The target was a putative addiction module toxin from an unclassified Wolbachia.

Target sequence: MEPKEYKIKFLESVDKKDLPRIPKKERETIKKAIAERLKTDPANRGEALRYGLKGYRRLKVGKCRVVYQINVIQYLVTVVSIKYRKDVYKKKIKSV

Starting nanobody, numbered sequentially along the chain: EVQLVESGGGLVQAGGSLRLSCVASGISIRDHALAWYRQPPGNERDWVATITDDITNYADSVKGRFTVSRDNAKNTLYLQMNSLEPEDTATYYCWDLTQDIWGQGTLVTVSS

Here is the predicted structure of the unmutated complex.
């Protein structure tokens, strides 16, 4: 039995702020990877975020990190952040 | 410069209430994914609540007692904390997941 497909939504701030800061050819690669990889079984893609944040995961796409929220009831993935840099949690956690 | 600044923490007796504020400056938080976390003394930072657009989620330990909300006109995230218990004692942080920035925290102490 095939898994149900999820709709993928980007926050307006991701479309208007995060994506334009990424070079154009990488931007299209990232959007294609998100659409292909997260439309099915998004809960088993990517990695859990640190600090126990339920319902959010991150996906590595090239040199970028994509943070997304999963709504399993509505079959909706919302992309809430796309950043070039690595996980800022490592910097804060490493100081302990 | 972009900043998140928490306020409203303090000392309160068990059963009491507090309202925390997180004011953003240098950015609009309008549609952002925002969260409250807390770090109890000697422990790791724990998730409390999130708001993305108008959809809220809560940790099981705070459901029914805490309410997260956002006022886009004031560029402010709120956490209303009711029926406080000593185990709610922690430094509370706001986090803008969309911008990946944190506030400096505000201390809440709940005495028995």
């Amino acid at each position: 039995m095939e898994p149900k497909e999820y709709k993928i939504k980007f926050l307006e701030s991701v479309d208007k702020k995060d994506l334009p800061r990424i070079p154009k050819k990488e931007r299209e690669t990232i959007k294609k990877a998100i659409a292909e990889r997260l439309k099915t079984d998004p809960a088993n893609r990517g990695e859990a975020l640190r600090y126990g944040l339920k319902g959010y995961r991150r996906l590595k796409v090239g040199k970028c990190r994509v943070v997304y929220q999963i709504n399993v009831i509505q079959y909706l993935v919302t992309v809430v952040s796309i950043k070039y840099r690595k996980d800022v949690y490592k910097k804060k956690i490493k100081s302990v | 410069e972009v900043q998140l600044v928490e306020s409203g923490g303090g000392l309160v007796q068990a059963g009491g209430s507090l309202r925390l504020s997180c004011v953003a400056s240098g950015i609009s938080i309008r549609d952002h994914a925002l969260a409250w976390y807390r770090q109890p003394p000697g422990n790791e930072r724990d998730w409390v609540a999130t708001i993305t657009d108008d959809i809220t989620n809560y940790a099981d330990s705070v459901k029914g007692r805490f309410t997260v909300s956002r006022d886009n006109a004031k560029n402010t995230l709120y956490l209303q904390m009711n029926s406080l218990e000593p185990e709610d004692t922690a430094t509370y942080y706001c986090w803008d997941l969309t911008q990946d920035i944190w506030g400096q925290g505000t201390l809440v102490t709940v005495s028995s």

All structures and effects on binding described here came from computational prediction, and none from a laboratory test.

The first mutant, S28T in the binder's CDR1, produced predicted binding equivalent to that of the starting design. S28 only grazed the target's K17, and threonine made no consistent contact at all. An extra methyl group at the edge of the interface apparently mattered little, and the starting sequence remained the working design.

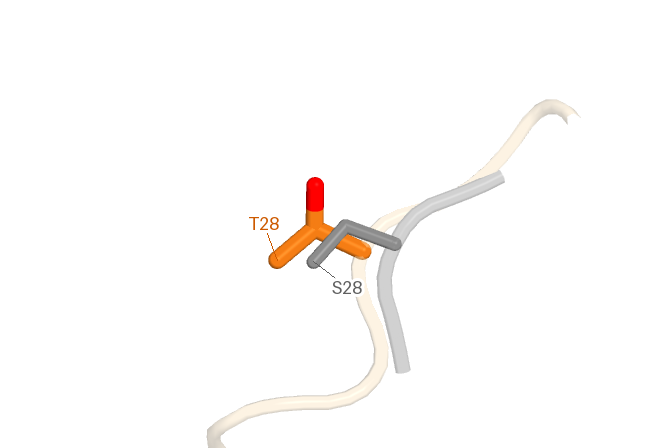
S28T, with no target residue near enough to draw; in the close-ups, old side chains are gray, new ones orange and target residues blue. Dashes in these pictures mark polar contacts in a single prediction; the text counts only contacts that most of the models share.

The A33T, T50I form of the binder was predicted to grip the target less tightly. A33 in CDR1 had rested against the target's V80, and T50 in CDR2 against its Y56. Both replacements were larger and may have crowded those strand residues, but the mutant could not be placed reliably on the target, and neither mutation could be blamed individually.

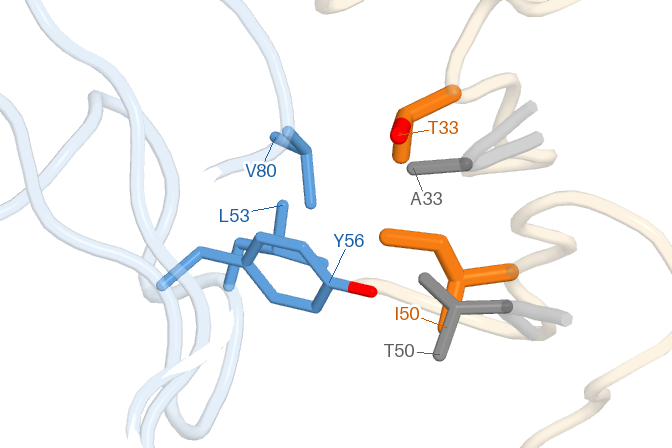
A33T and T50I beside target residues L53, Y56 and V80.

With the working design as the baseline, T52M with T98D lowered predicted affinity. T52 in CDR2 had hydrogen-bonded to the target's Y56. T98 in CDR3 had bonded to the backbone of the target's V80, while its own backbone bonded to S81 and K83. No trustworthy complex emerged. Methionine lacks a hydroxyl, and aspartate would be a poor partner for a backbone carbonyl, so either could have been responsible.

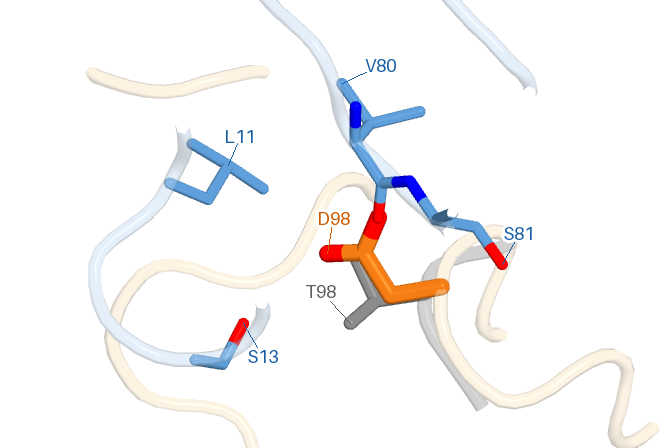
T98D, laid onto the earlier design's pose, near target residues L11, S13, V80 and S81.

A33V with T98S, compared with the working design, produced looser predicted binding. The binder's position on the target again became uncertain. Serine kept a hydroxyl that could in principle reach the target's V80 backbone, whereas valine added branched bulk where alanine had already touched V80. This mutant alone could not separate the two effects.

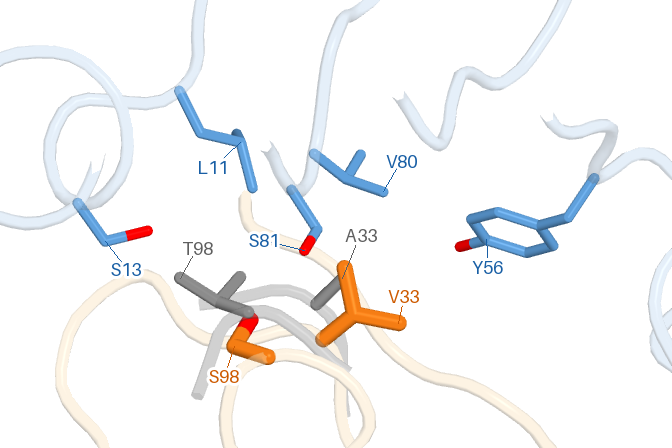
T98S and A33V with target residues L11, S13, Y56, V80 and S81.

The form carrying only T98S was predicted to grip the target more tightly, and it became the working design. Serine retained the hydrogen bond to the target's V80 backbone and the main-chain bond to K83, although the bond to S81 dropped out. These contacts did not explain the gain. The result did suggest that A33V had been the liability in the previous pair.

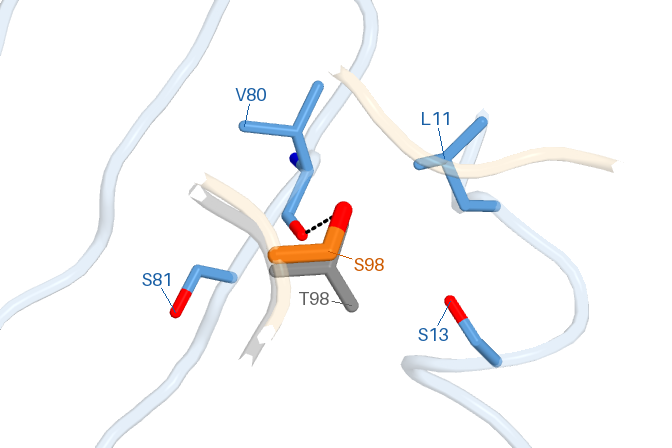
T98S among target residues L11, S13, V80 and S81.

Against that new baseline, A33W with I55Q sharply lowered predicted affinity and left no dependable pose. I55 in CDR2 had made no lasting contact with the target, while A33 sat against the target's V80. An indole ring in a space suited to a methyl group seemed the likelier problem, though a contribution from I55Q could not be excluded.

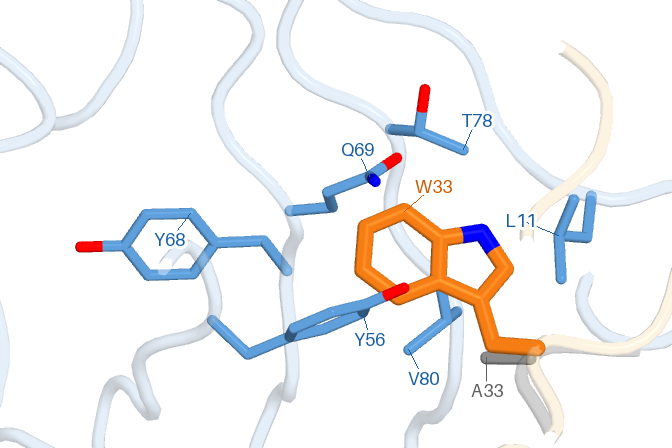
A33W, laid onto the earlier design's pose, among target residues L11, Y56, Y68, Q69, T78 and V80.

T52Q with T56P, both in CDR2, produced tighter predicted binding than the working design, and both were carried forward. T52 had hydrogen-bonded to the target's Y56 and leaned on Q69. The longer glutamine hydrogen-bonded to both and packed against the target's L11 and Y56, as suits an amide that can both donate and accept. The binder's residue 56 stayed clear of the target before and after. Glutamine offered the visible explanation, but proline might have helped by stiffening the loop, and the two were not tested apart.

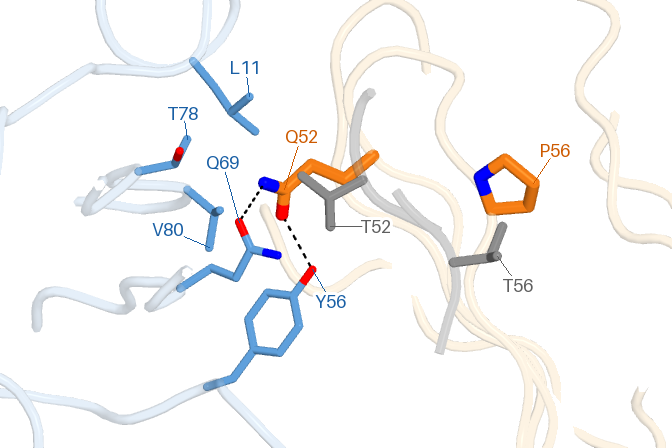
T52Q and T56P with target residues L11, Y56, Q69, T78 and V80.

The L97I form of the binder also gripped the target more tightly in the prediction, and it took over as the working design. This CDR3 residue packed against the target's L53 and Y56 as either leucine or isoleucine, so the contacts gave no clear reason. Moving the branch closer to the backbone may have improved the fit to this hydrophobic patch or steadied the loop.

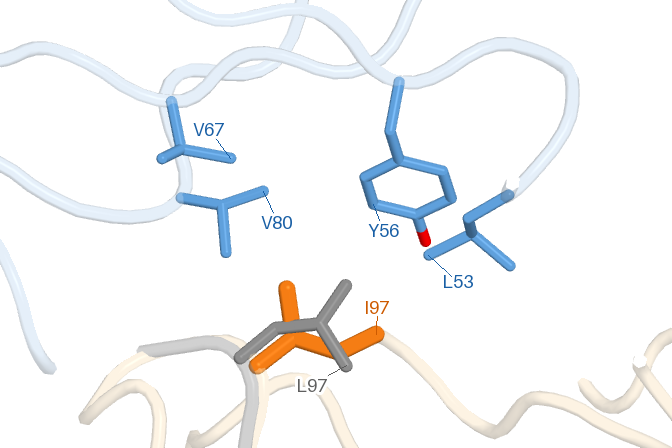
L97I beside target residues L53, Y56, V67 and V80.

Relative to the working design, H32N with D53Y lowered predicted affinity. In CDR1, asparagine preserved the hydrogen bond that H32 had made to the target's K17. In CDR2, tyrosine gave up the salt bridge between D53 and the target's K9, instead packing on L11 and bonding to the backbone of E12. The lost charge pair was the more obvious cost, although both mutations could have contributed.

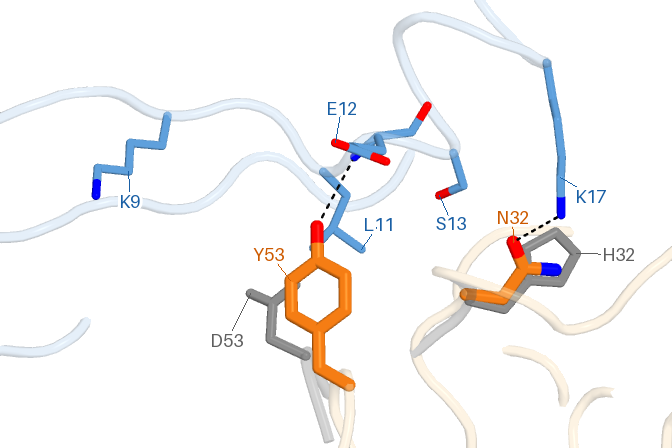
H32N and D53Y with target residues K9, L11, E12, S13 and K17.

D53G on its own produced looser predicted binding than the working design. Glycine lost the salt bridge to the target's K9 and put nothing in its place. CDR1 shifted too: the binder's D31 traded its earlier contacts with the target's E12 and S13 for different hydrogen bonds to them, and R30 lost its backbone bond to K17. This single mutation supported a real role for the aspartate, though glycine may also have made the loop more flexible.

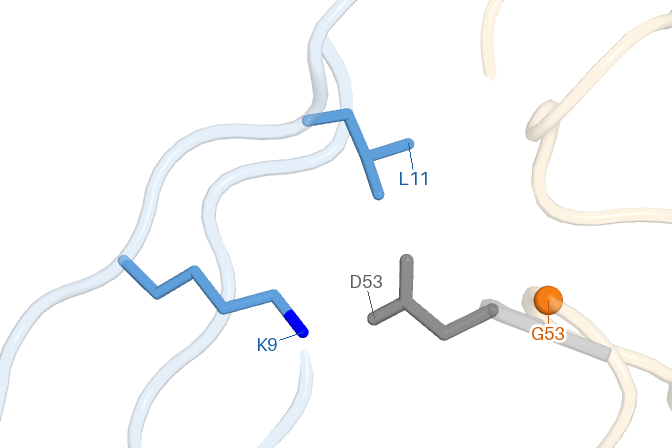
D53G near target residues K9 and L11.

The R30E, S98F form was predicted to grip the target far less tightly, with no well-defined binding mode. R30 in CDR1 had bonded to the target's K17 through its backbone, and glutamate reversed its charge in the neighbourhood of the target's acidic E12. Phenylalanine removed the hydroxyl from residue 98 and introduced a large ring where serine had bonded to the target's V80 backbone. Either change could have unseated the binder.

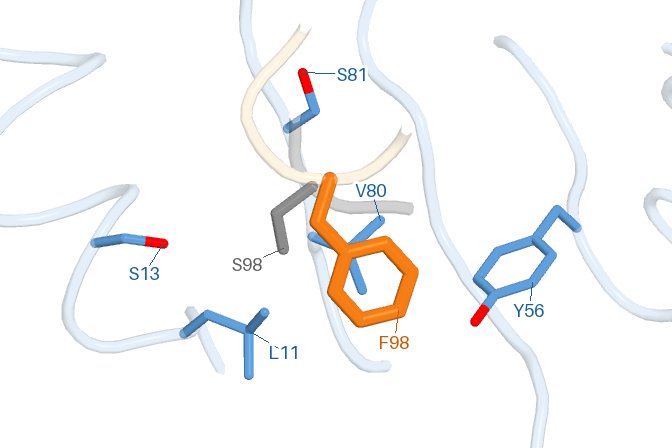
S98F with target residues L11, S13, Y56, V80 and S81.

Taking the working design as the baseline, G26R with T50V raised predicted affinity, and both mutations were kept. Residue 26 in CDR1 made no stable target contact as glycine or arginine. T50 had only brushed the target's L53 and Y56, whereas valine, similar in shape but with a methyl in place of the hydroxyl, packed against both. In the framework, W47 gained packing on the target's K54, and Y37 moved its hydrogen bond from the backbone of Y51 to that of G52. S98 recovered its bond to K83, while R30 and D31 lost some contact. A better hydrophobic match at position 50 was a plausible cause, but it was not isolated from G26R.

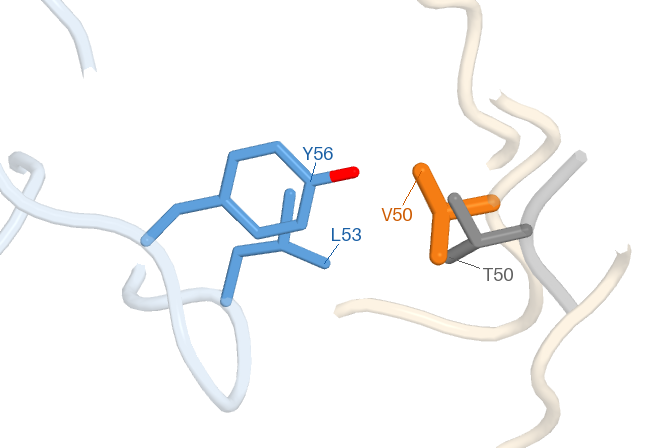
T50V beside target residues L53 and Y56.

S98T, which restored the original residue, produced predicted binding equivalent to that of the working design, so serine stayed. Threonine kept the hydrogen bonds to the target's V80 and S81 and added packing on V80, but lost the bond to K83, and the CDR1 contacts rearranged. Serine's earlier advantage therefore seemed to depend on the surrounding sequence, with either small hydroxyl residue acceptable here.

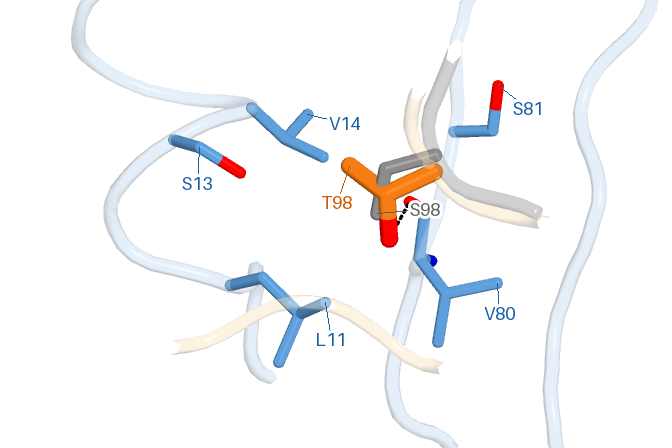
S98T among target residues L11, S13, V14, V80 and S81.

The H32D, S98N form of the binder was predicted to grip the target much less tightly. H32 had hydrogen-bonded to the target's K17, and S98 to V80, S81 and K83, but the mutant gave no credible pose to compare. Aspartate might have been expected to suit a lysine, yet it also added negative charge next to the binder's D31, already close to the target's E12. Asparagine may have been too large for the serine site. The pair left both explanations open.

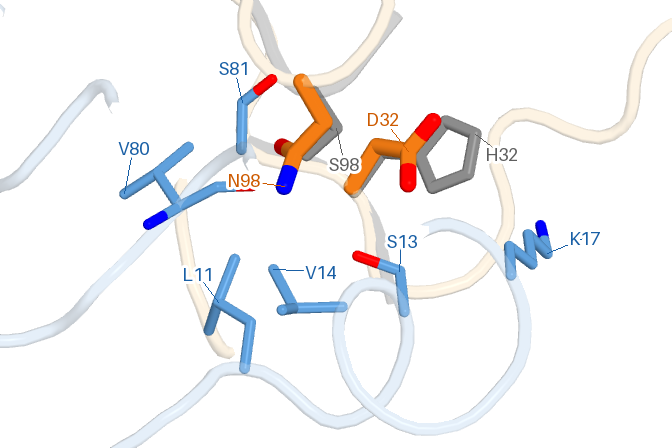
S98N and H32D, laid onto the earlier design's pose, with target residues L11, S13, V14, K17, V80 and S81.

From the same baseline, S28M with D53F greatly lowered predicted affinity. S28 had by then been making a backbone hydrogen bond to the target's K17, which methionine merely skimmed. Phenylalanine packed against the target's K9, L11 and T78 but could not form the salt bridge, and the binder's D31 rearranged again. The share due to S28M was unknown, but every mutant lacking D53 had fared worse, suggesting that aromatic packing did not repay the lost charge.

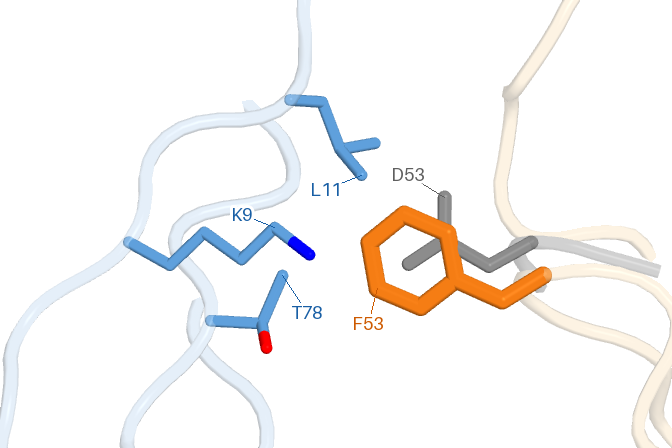
D53F with target residues K9, L11 and T78.

R30N with A33N, compared with the working design, produced far looser predicted binding and no convincing complex. R30 had lightly touched the target's S13 and K17, and A33 its L11 and V80. Asparagine at 33 would have brought a larger, polar group up to those hydrophobic side chains. That fitted the other replacements of A33, although losing the arginine may also have mattered.

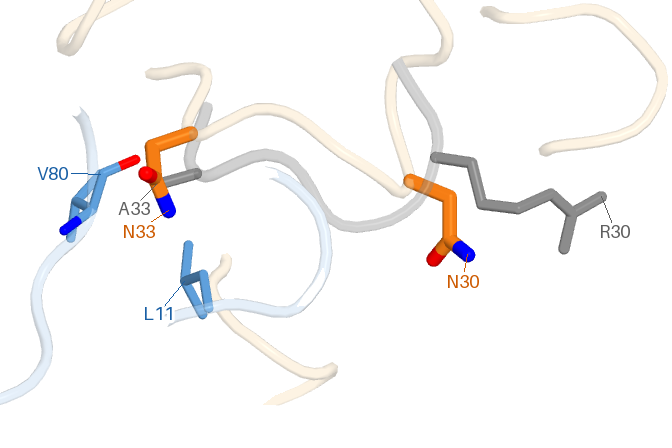
A33N and R30N, laid onto the earlier design's pose, near target residues L11 and V80.

The best design overall carried G26R, T50V, T52Q, T56P, L97I and T98S. It was predicted to bind far better than the starting nanobody, and its interface was modelled with confidence.

Final sequence: EVQLVESGGGLVQAGGSLRLSCVASRISIRDHALAWYRQPPGNERDWVAVIQDDIPNYADSVKGRFTVSRDNAKNTLYLQMNSLEPEDTATYYCWDISQDIWGQGTLVTVSS

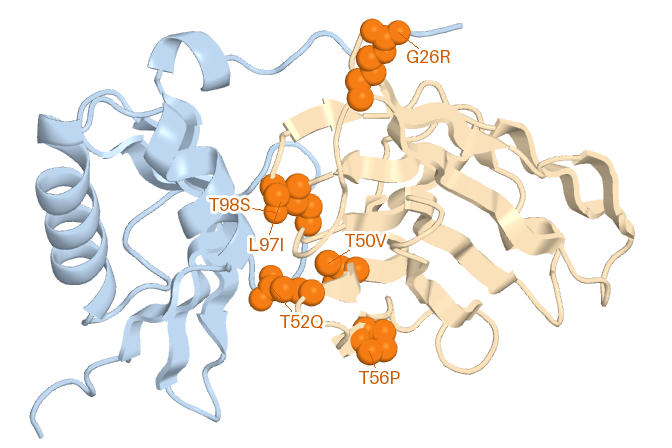
The whole final complex, with the target in pale blue, the binder in pale orange and the side chains that differ from the start as orange spheres.

Taken together, the predictions favored compact hydrophobic side chains against the target's L53, Y56 and V80. In the final model the binder's V50 packed on L53 and Y56, and I97 had settled against V80. Around them, the binder's Y37, R45 and W102 lay against the target's Y51, W47 against L53 and K54, and W95 against L49, although those positions were never varied.

The polar contacts favored were an aspartate at binder position 53 to pair with the target's K9, a small hydroxyl residue at 98 to meet the strand at V80, and probably a glutamine at 52 to bridge Y56 and Q69. The binder's H32 also bonded to the target's K17, Q99 bonded to K83, and D100 formed a salt bridge with R65.

The predictions argued against removing the charge at binder position 53, even in exchange for more packing. They also disfavored anything larger than alanine at 33, and aspartate, asparagine or phenylalanine at 98, though the evidence at those two positions came from paired mutations and was less certain.